Interviewer: How does a small helical binder hold a site where greasy side chains lie among positively charged ones? It has to cover the hydrocarbon while leaving the charges with water or a polar partner. That is the problem posed by this YCII-related domain-containing protein from Basidiobolus meristosporus CBS 931.73.

The target sequence is: MNCFRIRAISSVKSISRSATTKGFSSSSAAHKQYLVIAKDFIDAEAISRRLATREVHLDRCRELYKQNKILVVGALRSDDSDYGKMLGSCHIYEAKNVEEVKKIISQDPYIDARVWEDVKIIPLKLVDLSEDAQ

The starting minibinder, 66 residues long, is: DSESDRAYLRSVAEALKELLEREGPSSEDMVRILAELLEELENVPEDSPDFRRIKRMIMAMLNDFI

A model of the two together, with the target as the first chain:
Amino acid sequence: MNCFRIRAISSVKSISRSATTKGFSSSSAAHKQYLVIAKDFIDAEAISRRLATREVHLDRCRELYKQNKILVVGALRSDDSDYGKMLGSCHIYEAKNVEEVKKIISQDPYIDARVWEDVKIIPLKLVDLSEDAQ
Amino acid sequence: DSESDRAYLRSVAEALKELLEREGPSSEDMVRILAELLEELENVPEDSPDFRRIKRMIMAMLNDFI
């Protein structure tokens, strides 16, 4: 099963980093959340640019995650089958205001590499479902 | 545009092959498979069972790189 070898190679990053359990209830009162929907360019080569830039993009996302500036990173797909095309990205940022989010997005490698064509920023209010929030 | 599927699959397979080539000998089998899929991709009709098989294999490999 050659797909398993790719998956194993991609997850060889066994470097342990001390992970603090992140709960949304521990957010600073001065920080707000923003849903970001990024759409990829639609030319046939956009996926190649995305894949070539992916490692740098994800390394940056990991740094933002350690700084509590991004909470969720995901790819948007055309459908939920194993064969769904990648259409873009879905991120949730935590920031003081929308201008900070715009700056973070403008510095994302997917902008200069022409992966993301259109980016929408939607203010978000996360509901705290942890037991401590009762 | 129906021609976009073949072009999309070519771009995915070429990009995956390039990524795996940089990982060295441990990925040689997968690189060989992608090269064979790329060759087949250019020679089969889009409405054929072979095209659907090639699509399934390439897209399954892509899912490891979300």

Designer: Every structure here, and every gain, loss or tie, is a computed estimate rather than a measurement. The target offers a helical stretch carrying I47, S48, L51 and R54, strand residues A75 and R77, and a loop from D82 to M86. The binder meets them with helix 1, helix 3 and its C-terminal tail. Each candidate is made from the best design so far and compared with it.

Interviewer: What does F65V do in the binder's tail?

Designer: It ranks lower, so F65 stays. The phenylalanine lies against target R54 and also hydrogen-bonds to it through its own backbone. With valine there is no reliable pose to inspect, so I can only infer that a short, branched side chain is a poor substitute for a flat ring beside arginine.

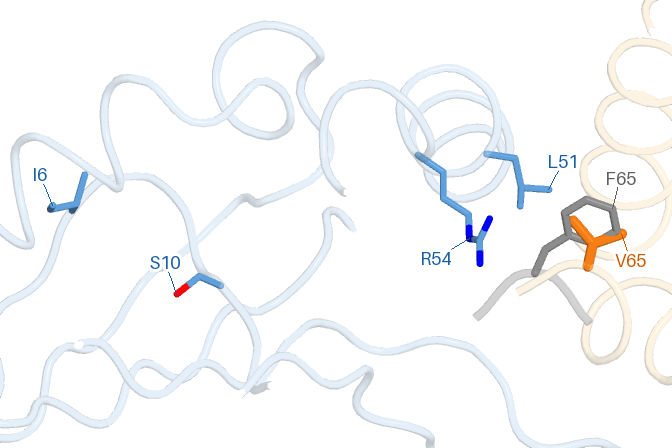
Binder mutation F65V, with the old side chain in gray, the new one in orange, and target residues I6, S10, L51 and R54 in blue. In every panel, a dashed line is a polar contact in that particular model; the text follows the consensus of the predictions, so the two can differ.

Interviewer: And Y8F, in helix 1?

Designer: That is computed to be strongly unfavorable. Binder Y8 rests on target I47 and K85 and forms a hydrogen bond to the backbone of M86. Phenylalanine lacks only the hydroxyl, which suggests that this group matters in the starting design, although the new pose is too uncertain to show what else changes.

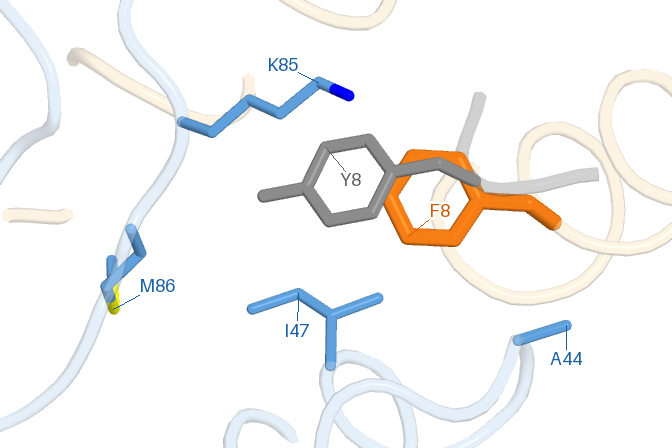
Binder mutation Y8F with target residues A44, I47, K85 and M86.

Interviewer: How does F65L fare?

Designer: It underperforms in silico. Leucine is hydrophobic too, but it has no aromatic face to lay against target R54 as phenylalanine does. That is a plausible cause, though the candidate cannot be placed well enough to read its contacts.

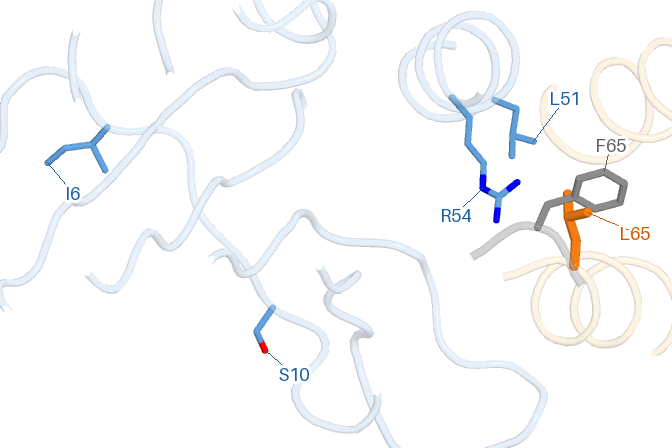
Binder mutation F65L with target residues I6, S10, L51 and R54.

Interviewer: What about F65I?

Designer: This also ranks lower, and the starting design remains the best so far. Again the placement is unreliable, so the fate of the contacts with target R54 is unknown. Together, valine, leucine and isoleucine suggest that greasiness alone is insufficient here.

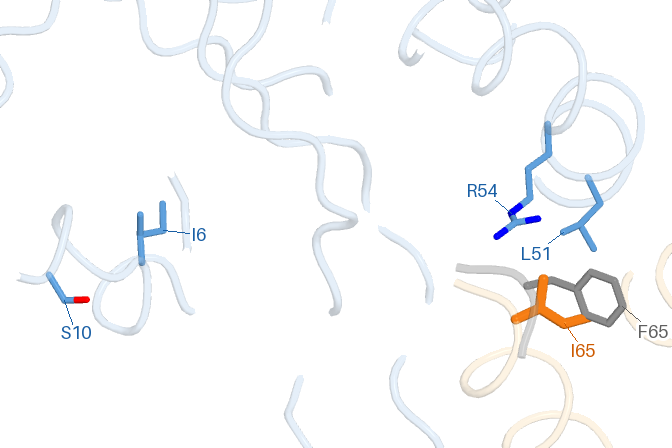
Binder mutation F65I with target residues I6, S10, L51 and R54.

Interviewer: What happens with I66P, at the binder's C terminus?

Designer: The modelled interface improves, and P66 is carried forward. Isoleucine touches target A75 and M86 and makes a backbone hydrogen bond to R54. Proline gives up the packing but keeps that bond, while binder N63 gains a hydrogen bond to target R77. Proline's ring restricts its backbone, so it may settle the tail in a shape that suits these polar contacts.

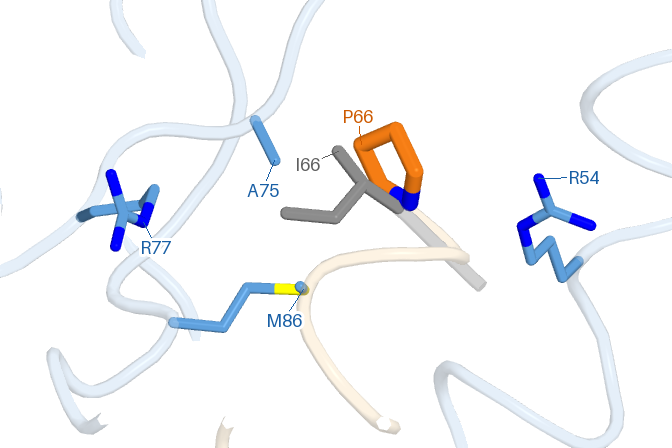
Binder mutation I66P with target residues R54, A75, R77 and M86.

Interviewer: Back in helix 1, what does V12A do?

Designer: It ranks higher, so A12 joins P66. Both valine and alanine sit against target I47, and binder S11 loses its backbone hydrogen bond to target S48, so the contacts do not explain the gain. Alanine generally suits a helix better than beta-branched valine, which could contribute.

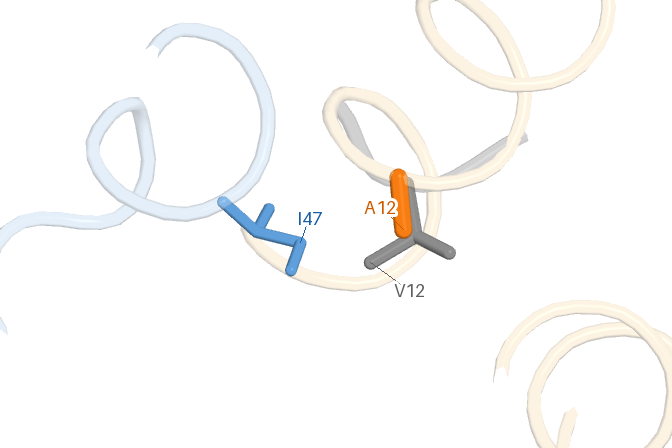
Binder mutation V12A with target residue I47.

Interviewer: How about K55R, in helix 3?

Designer: The ranking hardly moves, and K55 stays. Lysine has no persistent contact with the target, and arginine only grazes target Y83. Exchanging one positive side chain for another at the rim seems to matter little.

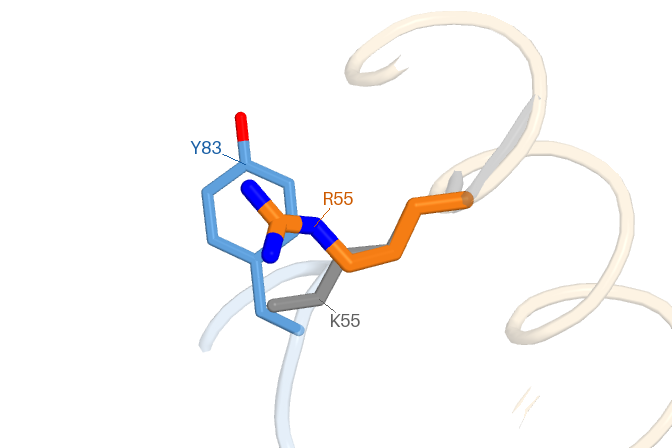
Binder mutation K55R with target residue Y83, the old binder superimposed on the new pose.

Interviewer: With A12 and P66 in place, what does F65L give?

Designer: The modelled interface deteriorates sharply. Leucine still leans on target R54, but the backbone hydrogen bond that F65 makes to it is gone. A side chain can influence where its own backbone sits, and I infer that the ring helps position the tail for this bond.

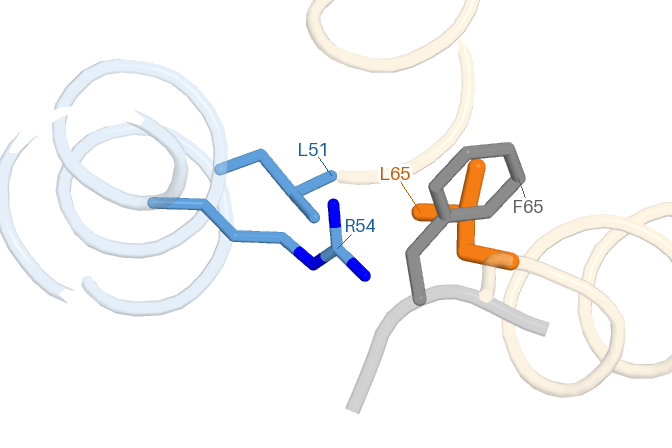
Binder mutation F65L with target residues L51 and R54.

Interviewer: And F65M?

Designer: It is computed to be unfavorable, so F65 is retained. Methionine preserves both the packing against target R54 and the backbone hydrogen bond, so the loss cannot be read from the contacts alone. Perhaps a flexible chain covers arginine less well than a rigid ring, whose electron-rich face can also attract a positive charge.

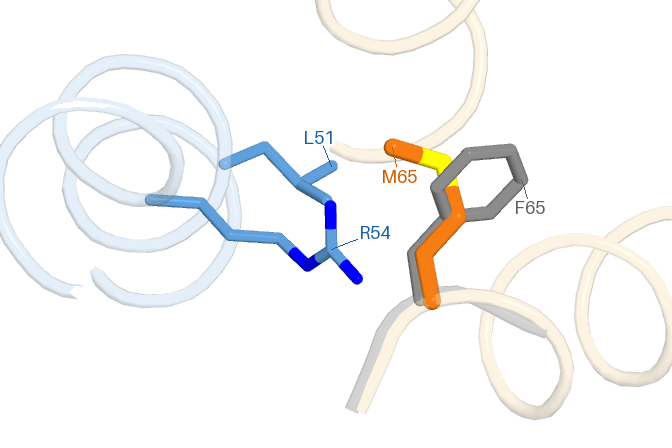
Binder mutation F65M with target residues L51 and R54.

Interviewer: What comes of D64S, at the end of helix 3?

Designer: It is essentially a tie, and D64 stays. Aspartate and serine each just brush target R54. Binder N63 gains a hydrogen bond to the backbone of target G84, with no evident benefit. The aspartate's negative charge appears to contribute little despite the nearby arginine.

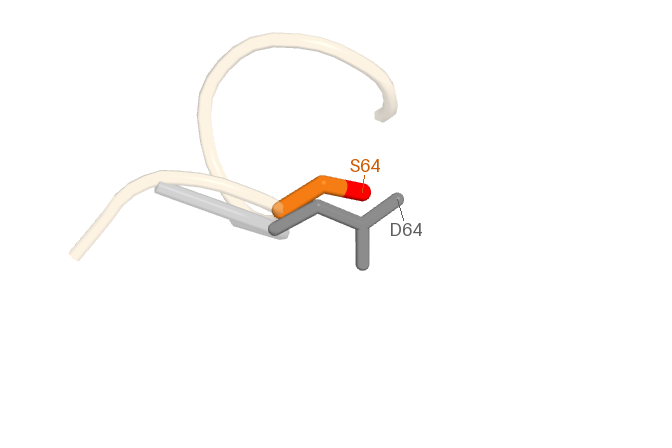
Binder mutation D64S, with no target residue near enough to be drawn.

Interviewer: What about D5E, early in helix 1?

Designer: That is computed to be neutral and is not adopted. Binder D5 forms a salt bridge with target K85, whereas the longer glutamate finds no lasting partner. Meanwhile binder R56 gains a hydrogen bond to target Y83. The two changes may offset each other, or the salt bridge may be worth little, as is common when water competes for the charges.

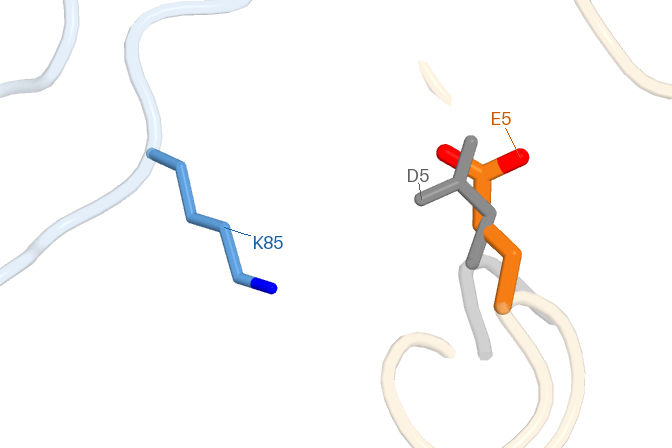
Binder mutation D5E with target residue K85.

Interviewer: E18K reverses a charge in the same helix. How does it rank?

Designer: About level with the best design so far, which keeps E18. Neither glutamate nor lysine engages the target consistently, which probably explains why either charge is tolerated.

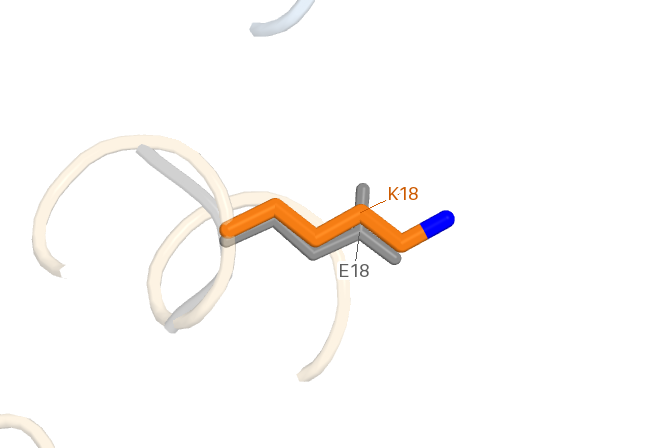
Binder mutation E18K, with no target residue close enough to appear.

Interviewer: And L19D, next door?

Designer: It underperforms by a wide margin in silico. Binder L19 packs against target L51, as do binder A15 and L16, but aspartate scarcely reaches it. The likely cost is twofold: the target leucine loses some hydrophobic cover, and a carboxylate that prefers water ends up beside a greasy patch.

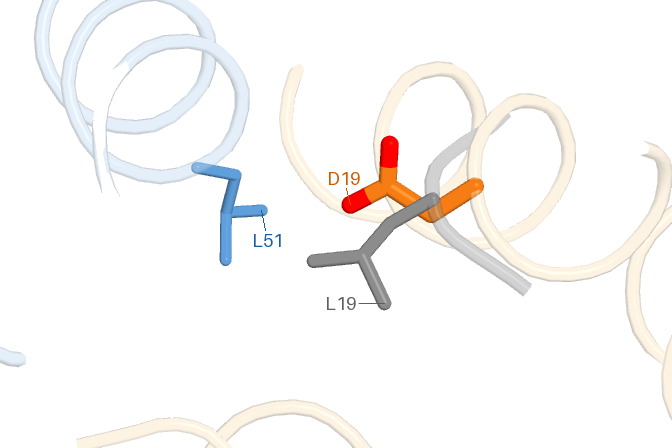
Binder mutation L19D with target residue L51.

Interviewer: What does P66R do to the tail?

Designer: It ranks far lower, so P66 remains. Arginine lies against target A75, R77 and M86 and hydrogen-bonds to the backbone of G84. However, it loses proline's backbone bond to target R54 and brings a positive charge close to R77. Repulsion and the missing bond plausibly outweigh the added contacts. Isoleucine also reaches A75 and M86 and ranks below proline, so filling that space is no guarantee of a gain.

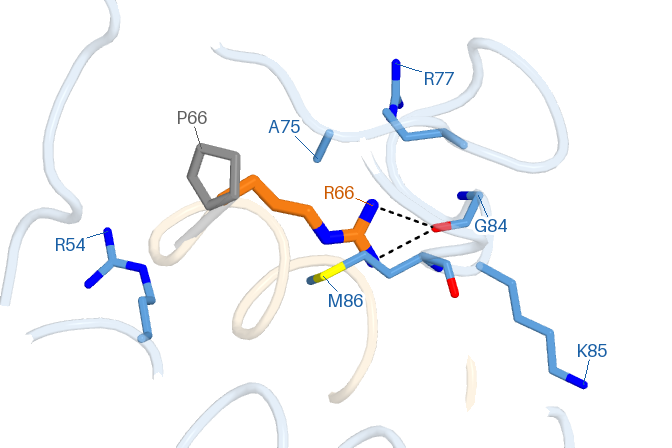
Binder mutation P66R with target residues R54, A75, R77, G84, K85 and M86.

Interviewer: How does R56N, in helix 3, compare?

Designer: It outperforms the best design so far in silico, and N56 is carried forward with A12 and P66. Arginine and asparagine both rest against target Y83. With asparagine, binder A60 also meets that tyrosine, and binder N63 gains a hydrogen bond to the backbone of target G84. The shorter, neutral side chain may let helix 3 fit the target loop more closely. The G84 bond also appears with D64S without a gain, so it is unlikely to be the whole explanation.

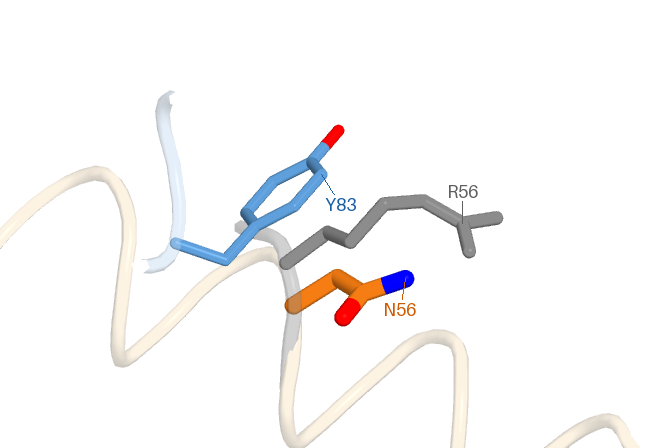
Binder mutation R56N with target residue Y83.

Interviewer: What is the effect of Y8L on that design?

Designer: The modelled interface deteriorates greatly, and Y8 is kept. Tyrosine lies across target I47 and K85, while leucine touches A44 instead. Binder S11 also loses its hydrogen bond to the backbone of target A44, and binder L19 comes away from target L51, which suggests that helix 1 shifts. Y8 no longer shows its bond to target M86 in the best design so far, so the ring's shape and reach probably matter in their own right.

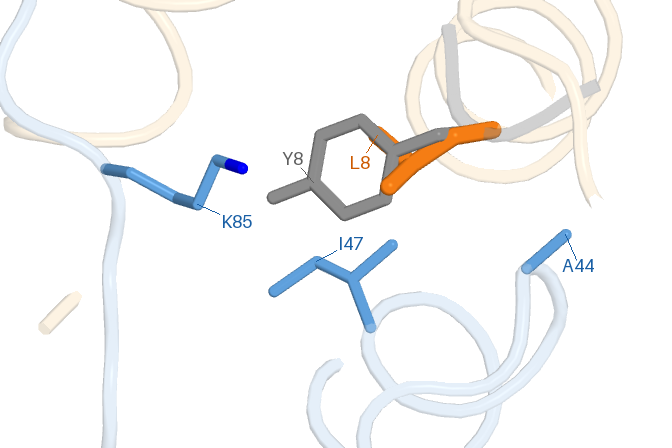
Binder mutation Y8L with target residues A44, I47 and K85.

Interviewer: What about A15E, further along helix 1?

Designer: There is no appreciable change in rank, so A15 stays. Alanine contacts target S48 and L51. Glutamate keeps both, reaches target A52 and adds a hydrogen bond to S48, while binder S11 loses its bond to the backbone of target A44. It looks like an even trade, with room for a longer side chain whose polar tip finds a partner.

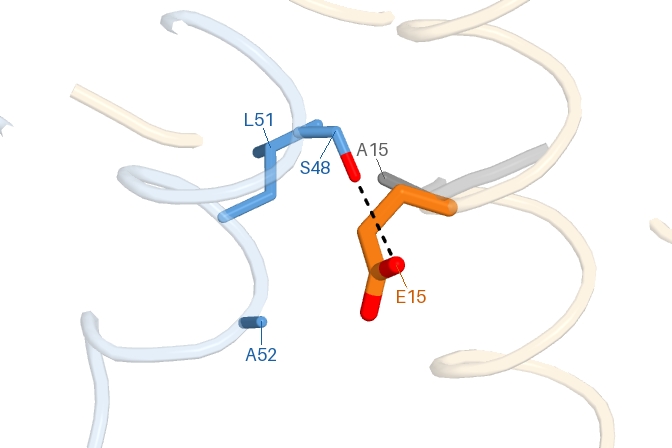
Binder mutation A15E with target residues S48, L51 and A52.

Interviewer: And F65L, now that N56 is present?

Designer: It is computed to be strongly unfavorable. Leucine stays against target R54 but lacks phenylalanine's backbone hydrogen bond to it, and binder L19 loses its packing with target L51. The effect of a tail mutation thus seems to extend to helix 1, and F65 stays.

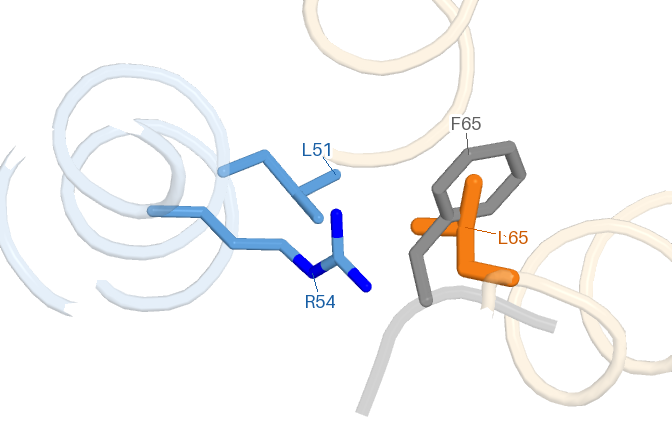
Binder mutation F65L in the N56 design, with target residues L51 and R54.

Interviewer: Which design comes out best overall?

Designer: The one combining V12A, R56N and I66P. It ranks far above the start, and its interface is predicted with confidence, though whether it really binds is unknown.

Its sequence is: DSESDRAYLRSAAEALKELLEREGPSSEDMVRILAELLEELENVPEDSPDFRRIKNMIMAMLNDFP

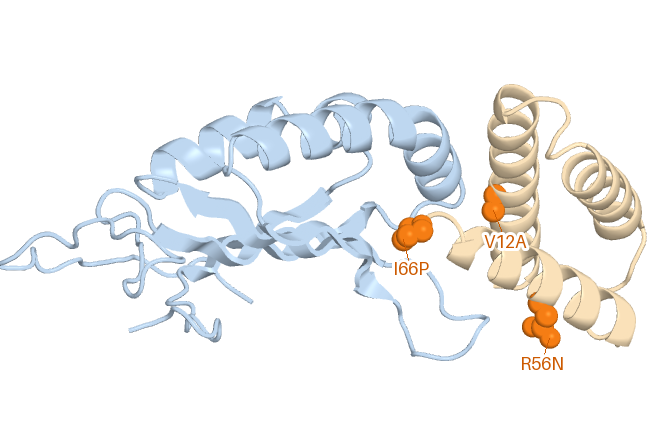
The whole final complex, with the target in pale blue, the binder in pale orange, and the side chains changed by V12A, R56N and I66P as orange spheres.

Interviewer: So what does this target want from a binder?

Designer: On helix 1, the predictions favor tyrosine at position 8 against target I47 and K85, a small alanine at 12 beside I47, and hydrophobic cover for target L51 from binder A15, L16 and L19. On helix 3, they favor asparagine over arginine at 56, with N56, M59 and A60 gathered around target Y83. Binder L62 meets target I47 and L51, and binder N63 hydrogen-bonds to target R77 and the backbone of D82 and G84. The roles of binder L16, M59, A60, L62 and N63 rest on modelled contacts alone, since no candidate changes them. In the tail, the preference is for an aromatic F65 followed by proline, both with backbone hydrogen bonds to target R54.

The substitutions at binder positions 5, 15, 18, 55 and 64 make little computed difference. What the predictions disfavor is phenylalanine or leucine at 8, aspartate at 19, an aliphatic side chain or methionine at 65, and arginine at 66, where its charge sits beside target R77.